# Fitting a minibinder to PXO1-73

A phenylalanine sat on one helix of the Bacillus protein PXO1-73, offering its aromatic ring between a leucine and a histidine. This patch formed part of the site for an 82-residue helical minibinder, which a script edited one candidate at a time, always starting from the best design so far, the incumbent. Structures and outcomes alike were computed, by comparing predicted interfaces, and nothing was measured.

Target sequence: MGDLIGDIFGGILMSIPSKKEKMIRKNFKLLKNETWFKEIEQRYGRLMLFNHSIREFVKKEDLEAILKDVKKTNEFRYELEGILKQEKI

Starting binder: SKEIEKEVYKEVERLYKLAYNSMPKSEKKALKKFYPKFLKLVKKYLKKGEELAKKFLNVLKSFYEPPPPGFFKDVYQFLQQQ

Predicted structure:
Amino acid sequence: MGDLIGDIFGGILMSIPSKKEKMIRKNFKLLKNETWFKEIEQRYGRLMLFNHSIREFVKKEDLEAILKDVKKTNEFRYELEGILKQEKI
Amino acid sequence: SKEIEKEVYKEVERLYKLAYNSMPKSEKKALKKFYPKFLKLVKKYLKKGEELAKKFLNVLKSFYEPPPPGFFKDVYQFLQQQ
Repeated sequence: MGDLIGDIFGGILMSIPSKKEKMIRKNFKLLKNETWFKEIEQRYGRLMLFNHSIREFVKKEDLEAILKDVKKTNEFRYELEGILKQEKI
Repeated sequence: SKEIEKEVYKEVERLYKLAYNSMPKSEKKALKKFYPKFLKLVKKYLKKGEELAKKFLNVLKSFYEPPPPGFFKDVYQFLQQQ
């Protein structure tokens, strides 16, 4: 019952997610349904989700459409891998 | 190593100051009260090994601007699960 996150930080720290933060959270949820993304998380560790460059790249309005297109998904994966290597994650 | 831990604390403090200075007055008090609890958890996490400490440091260094709202809360929750 209730939002444990809200309960823990309700009296200490309040966070109001922007439209951009909501989009990043939605997009990570979509990506976690992809087997290839799960494999990337295993290789680089889940700390990658907090990296600024990764979060800026994931901030895409059309990610759901991208993931329905094999060619666009492959391009997205390629670019993501490039950023992961560039950031030395 | 002590050098990596020292760098982590330096970067955590840098991001804390950036976040604190960029947030509304109503949120500053809450972050300031939370911060010692966050540092305590970071210290525990750094004991897990140098490789994890280096990866954490790289995340912290990736921010040249104030981290997004909720960053410290989200990182805290992540670290608790480790």

At the start, the binder's Phe56, Val59, Val75 and Phe78, on helices 3 and 4, gathered around target Leu47 and Phe50. Binder helix 2 leaned on target Phe9, Ile12 and Leu13.

## 1. Y45F, P69R and K73S

Binder Tyr45 in helix 2 grazed target Leu47, loop residue Pro69 brushed target Ser15, and Lys73 in helix 4 rested against target Ile5 and Phe9. With all three replaced, the candidate ranked about level with the start and was set aside.

Phe45 kept its faint contact, Arg69 skimmed target Leu13, Met14 and Glu21, and the short Ser73 found no lasting partner. The lysine's packing had perhaps been worth little.

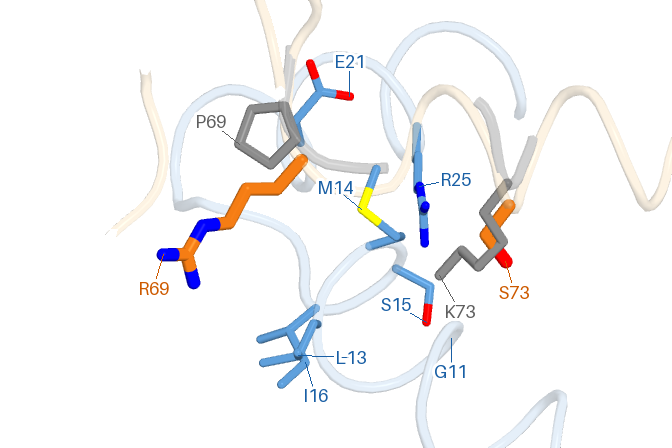
K73S and P69R near target Leu13, Met14, Ser15 and Glu21, with old side chains gray, new ones orange and target residues blue. Throughout, dashed lines are the polar contacts of just the one model drawn; the text counts only contacts that most of the models share.

## 2. F63Y

Binder Phe63, in the loop after helix 3, lay against target His52. Replacing it with tyrosine gave a candidate that ranked better and became the incumbent.

The ring still met His52, and the residue now also formed a hydrogen bond to the backbone of target Phe50. Tyrosine differs from phenylalanine by just a hydroxyl, so the likely benefit was a polar anchor added at no cost in packing.

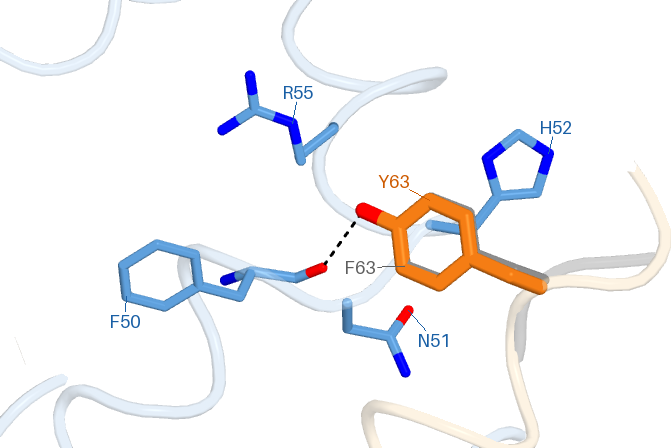
F63Y beside target Phe50, Asn51, His52 and Arg55.

## 3. E65N and D74Y

Binder Glu65, in the same loop, touched and hydrogen-bonded to target His52. Asp74 in helix 4 formed a salt bridge with target Arg25 and leaned on target Phe50. This pair of replacements ranked worse and was dropped.

The binder shifted, and Asn65 had no persistent contact. Tyr74 lay against target Glu21 and Arg25 and hydrogen-bonded to the arginine, but a neutral ring cannot balance a positive charge. Losing the salt bridge was a plausible cause, as was losing the hold on His52.

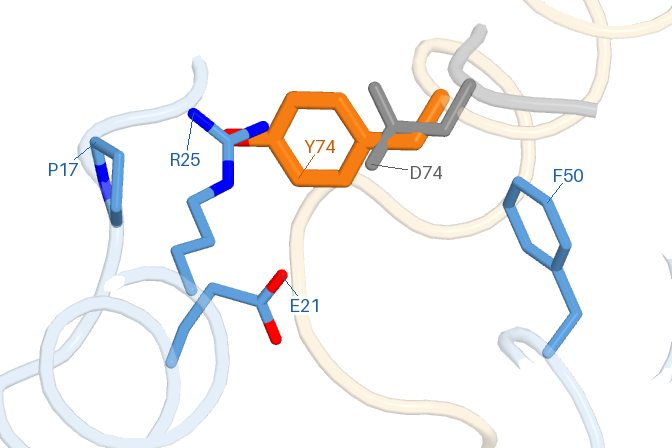
D74Y with target Pro17, Glu21, Arg25 and Phe50.

## 4. K73Y and V75I

Both replacements fell in binder helix 4, where Lys73 contacted target Phe9 and Val75 contacted target Phe50. The candidate ranked better, and both were carried forward.

The binder settled into a new position, with Tyr73 across target Gly11, Met14 and Ser15 and Ile75 still on Phe50. Binder Asn58 and Gly70 gained hydrogen bonds to the target backbone at Glu87 and Met14, respectively, while Glu65 lost its bond to His52. A broad ring may have suited the surface around a glycine and a serine, but the larger isoleucine or the repositioning could also have helped.

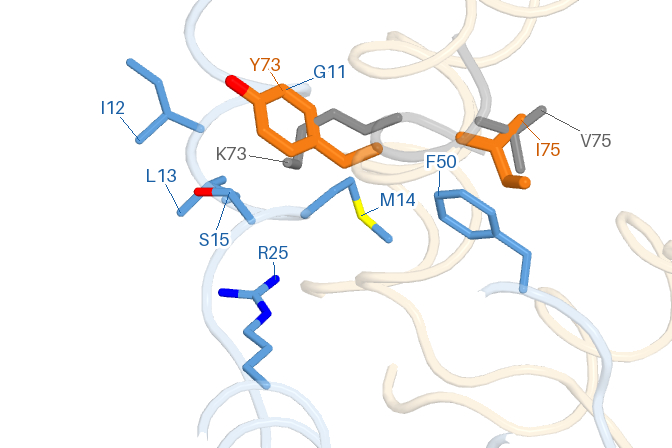
K73Y and V75I with target Gly11, Met14, Ser15 and Phe50.

## 5. P69R

Binder Pro69, now only skimming target Met14 and Glu21, was replaced with arginine on its own. The ranking hardly moved, so the incumbent stayed.

Arg69 formed a hydrogen bond to the backbone of target Leu13. Such a bond competes with water and restrains a flexible side chain, which may explain why it brought no clear gain.

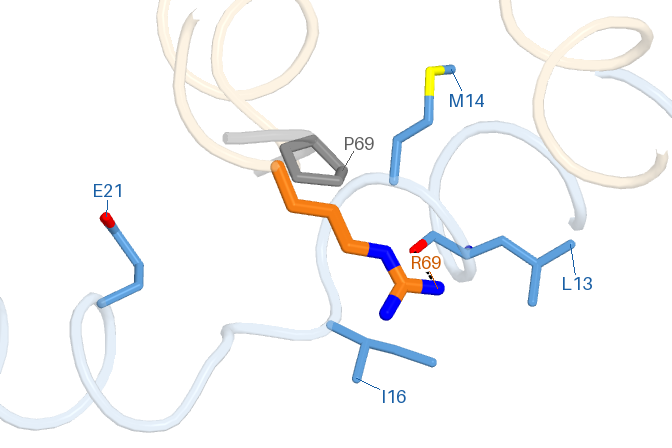
P69R near target Leu13, Met14, Ile16 and Glu21.

## 6. V8I, P69R and G70N

Binder Val8 in helix 1 had no regular target contact. In the loop, Pro69 grazed target Met14 and Glu21, and Gly70 shared a backbone-to-backbone hydrogen bond with Met14. Together the three replacements ranked better, making a new incumbent.

Ile8 stayed off the interface. Arg69 hydrogen-bonded to the target backbone at Leu13 and Ile16, while Asn70 traded glycine's bond for light contact with target Met14, Pro17, Glu21 and Arg25. Elsewhere, binder Asn58 gained a hydrogen bond to target Asn51, Ser62 settled against target His52, and Asp74 came near the similarly charged target Glu21.

Since P69R alone had made no difference, V8I, G70N or the combination probably mattered. Asparagine is less flexible than glycine and might have steadied the loop.

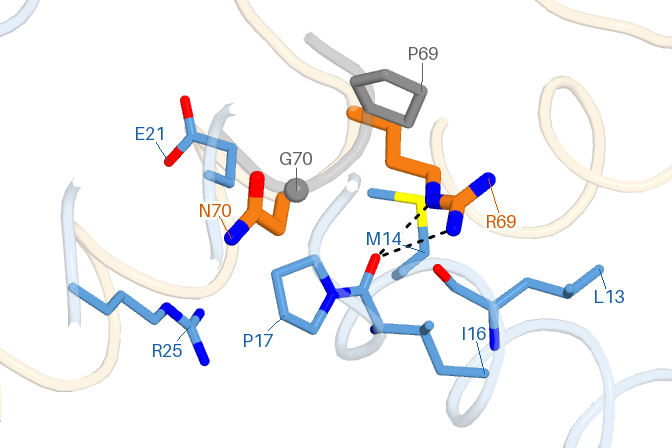
P69R and G70N with target Leu13, Met14, Ile16, Pro17 and Glu21.

## 7. K48L

Binder Lys48 in helix 2 had no stable partner on the target. A leucine here ranked much the same and was not kept.

It did not engage the target either, which probably explained the tie. Binder Ser62 and Tyr64 lost their packing against target His52 at no evident cost.

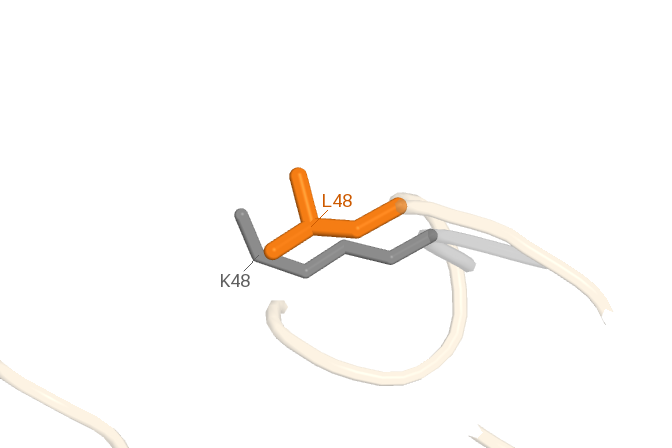
K48L, with no target residue near enough to draw.

## 8. Y45F

This replacement removed the hydroxyl from binder Tyr45, which by now rested against target Leu47. Neither better nor worse in rank, the candidate left the incumbent in place.

Phe45 only brushed Leu47, suggesting that neither the hydroxyl nor the closer contact contributed much.

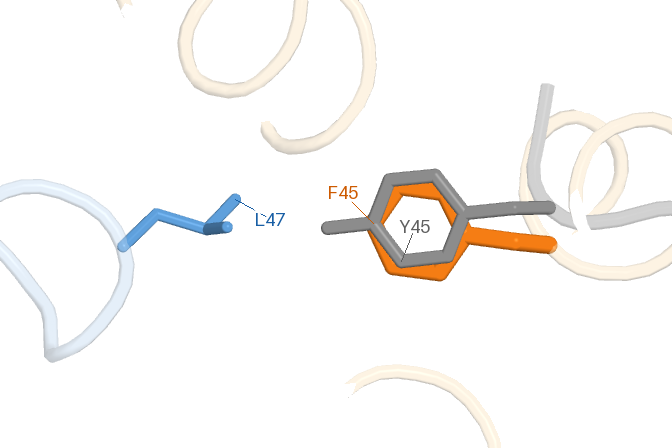
Y45F beside target Leu47.

## 9. L52I

Binder Leu52 in helix 3, in marginal contact with target Leu47, became its isomer isoleucine. The two designs ranked about equally, and leucine stayed.

Ile52 remained on the fringe, where its different branching probably mattered little. Binder Asn70 gained a hydrogen bond to the backbone of target Met14, and Ser62 lost its packing against target His52.

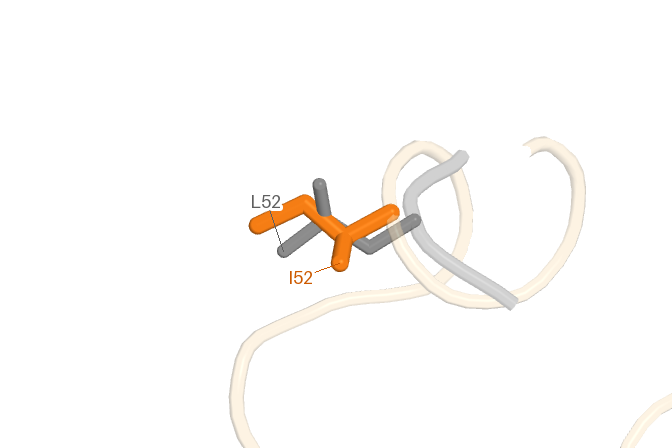
L52I, with no target residue within drawing range.

## 10. R69P

Binder Arg69, hydrogen-bonded to the target backbone at Leu13 and Ile16, was returned to proline. The candidate ranked on a par with the incumbent, which kept its arginine.

Pro69 merely grazed target Ser15. Packing was also lost between binder Leu31 and target Met14, and between binder Tyr73 and Ser15. The arginine's bonds thus looked dispensable, pointing again to the other replacements in candidate 6.

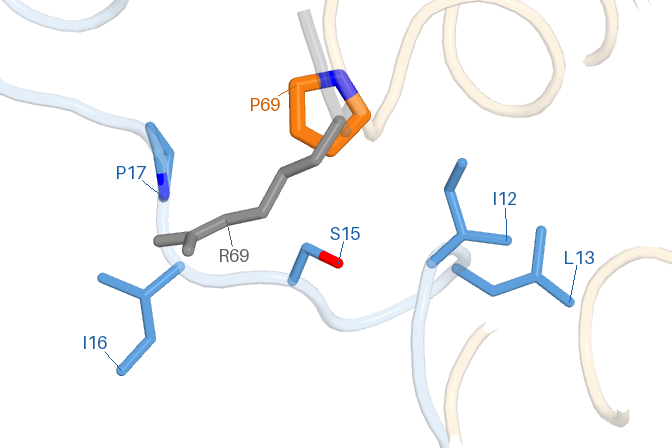
R69P near target Leu13, Ser15 and Ile16.

## 11. Y63L, R69P and N70G

Three binder loop residues changed. Tyr63 had hydrogen-bonded to the backbone of target Phe50 and leaned on His52, Arg69 had held the backbone of target Leu13 and Ile16, and Asn70 had skimmed the surface around target Met14 and Glu21. The candidate ranked far worse and was discarded.

Leu63 still met His52 but lacked the hydrogen bond. Pro69 lay against Ile16, and Gly70 made only faint contacts. Binder Asn58 lost its bond to target Asn51, and binder Glu65 approached another negative charge, target Glu56. New contacts from binder Tyr64 to His52 and Phe71 to Phe50 did not compensate. Because R69P alone had been tolerated, losing Tyr63, Asn70 or both was the likelier cause.

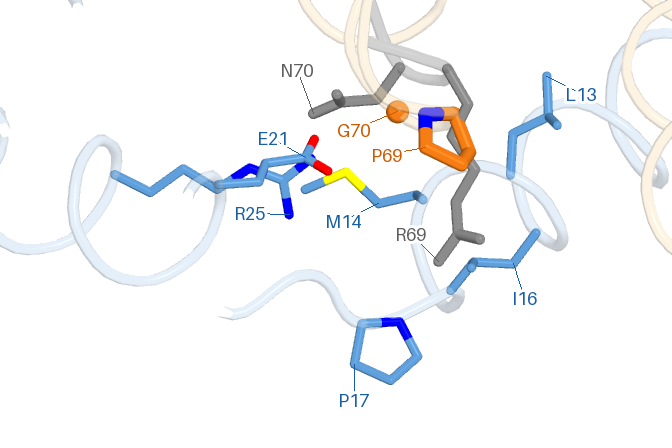
R69P and N70G with target Leu13, Met14, Ile16, Glu21 and Arg25.

## 12. K29H

Histidine replaced binder Lys29, a helix 2 residue without lasting target contact. The rank was essentially unchanged, and lysine was retained.

His29 found no partner either, so the interface apparently had little to gain or lose here.

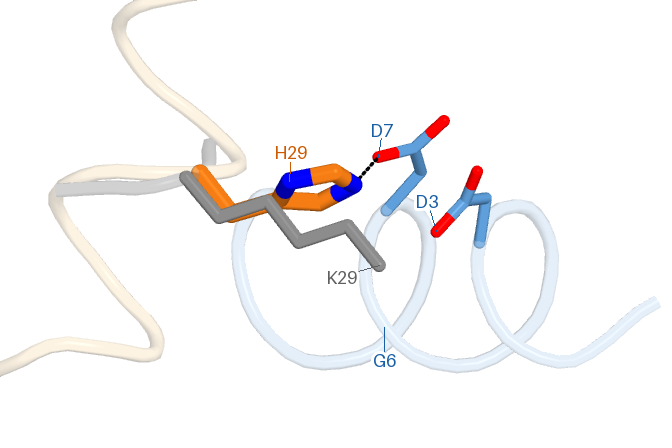
K29H near target Asp3, Gly6 and Asp7.

## 13. Y64D, R69K and I75V

In the binder's loop, Tyr64 touched target His52 and Arg69 bonded to the backbone of target Leu13 and Ile16. In helix 4, Ile75 met target Phe50. Replacing all three produced a near tie in rank, and the incumbent stood.

Asp64 let go of the target, Lys69 kept only the Ile16 bond, and Val75 still reached Phe50. The tolerance of valine hinted that Tyr73 had contributed more in candidate 4, although neither replacement was tested alone.

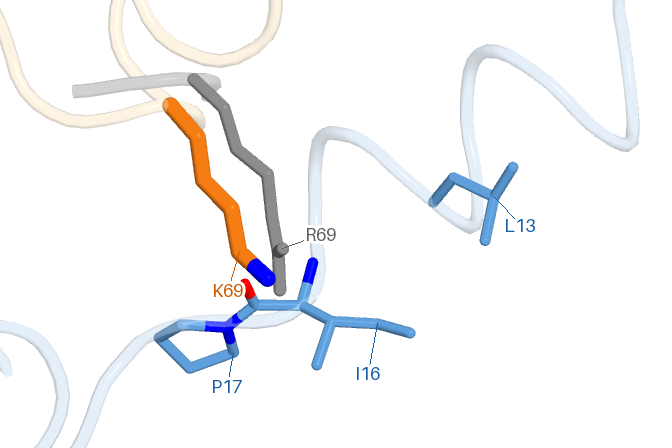
R69K beside target Leu13, Ile16 and Pro17.

## 14. K29R and V59M

Binder Lys29 lay off the interface, whereas Val59 in helix 3 nestled against target Leu47 and Phe50. With arginine and methionine in their places, the candidate ranked about the same and was passed over.

Arg29 stayed unengaged, and Met59 contacted Phe50 alone. Binder Asn58 lost its bond to target Asn51, and Tyr64 slipped off target His52. A flexible hydrophobic side chain that still covered Phe50 seemed sufficient.

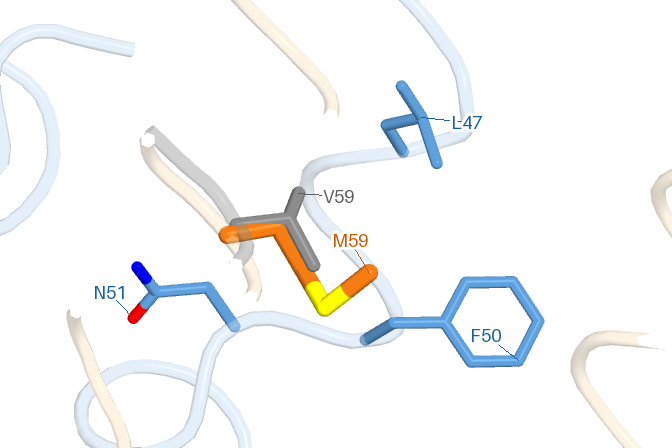
V59M with target Leu47, Phe50 and Asn51.

## 15. E65D

Binder Glu65, by now only brushing target His52, was shortened to aspartate. This left the ranking about where it was, and glutamate stayed.

Asp65 had no sustained contact, and binder Tyr64 again lost its packing against His52. Both contacts appeared peripheral in this incumbent.

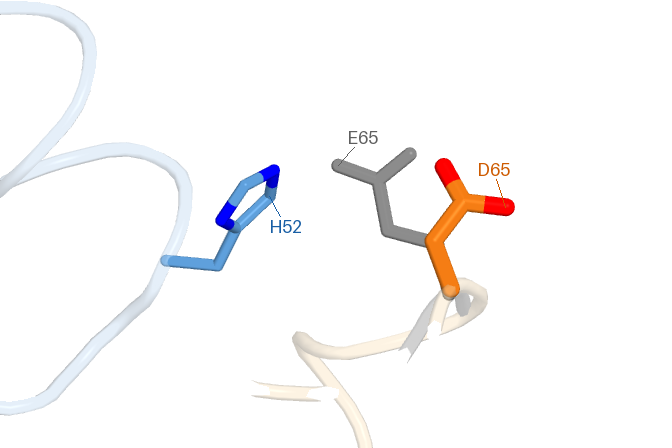
E65D near target His52.

## 16. Y63K and R69W

Lysine replaced binder Tyr63, which bridged the backbone of target Phe50 and target His52. Tryptophan replaced Arg69, which bonded to the backbone of target Leu13 and Ile16. The result ranked far worse, and neither was kept.

The binder moved. Lys63 scarcely reached His52, Trp69 rested on target Ser15, and binder Leu31 left target Met14. Binder Tyr64 took up a bond to the Phe50 backbone without rescuing the design. Losing Tyr63 was the likely cause, consistent with candidates 2 and 11, though the bulky tryptophan may have shared the blame.

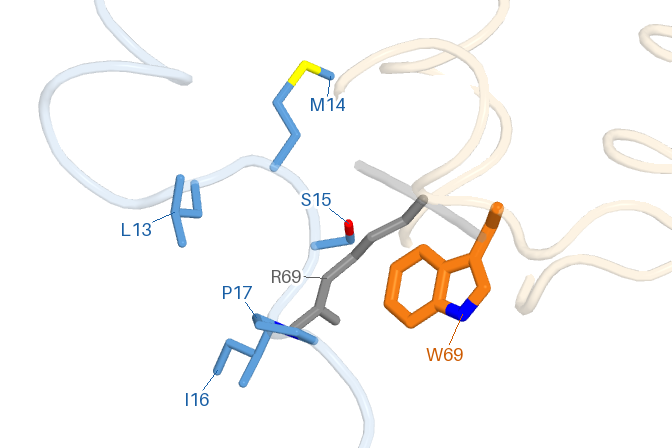
R69W with target Leu13, Met14, Ser15 and Ile16.

## The final design and what the target wanted

Candidate 6 was the best overall. It carried V8I, F63Y, P69R, G70N, K73Y and V75I, ranked far better than the start, and had a confidently predicted interface.

Final binder: SKEIEKEIYKEVERLYKLAYNSMPKSEKKALKKFYPKFLKLVKKYLKKGEELAKKFLNVLKSYYEPPPRNFFYDIYQFLQQQ

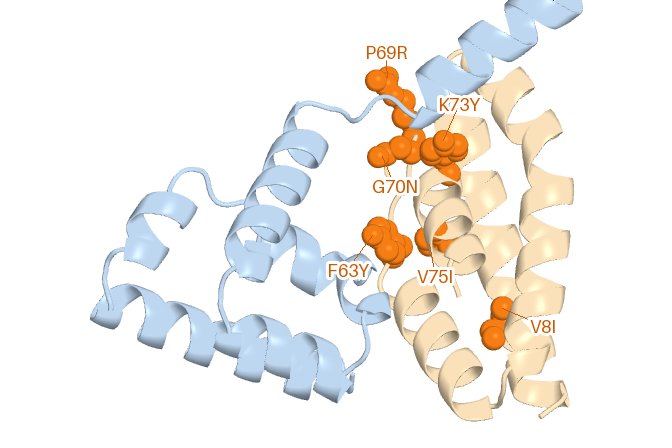
The final complex, with the target pale blue, the binder pale orange and side chains that differ from the start as orange spheres.

The predictions favored a hydrophobic cluster over target Leu47 and Phe50, supplied by binder Phe56, Val59, Ile75 and Phe78. Methionine at 59 and valine at 75 were tolerated, while the two phenylalanines were never varied. The clearest preference was for tyrosine at binder position 63, with a ring for target His52 and a hydroxyl for the Phe50 backbone.

With less certainty, since they changed alongside other residues, the predictions favored binder Tyr73 against target Ser15, Asp74 paired with target Arg25, and Asn70 together with Ile8. Replacements at binder positions 29, 45, 48 and 52 made little difference, as did extra hydrogen bonds from position 69. The changes to avoid were those found in the lower-ranked candidates, above all leucine or lysine at 63 and, more tentatively, giving up the negative charge at 74.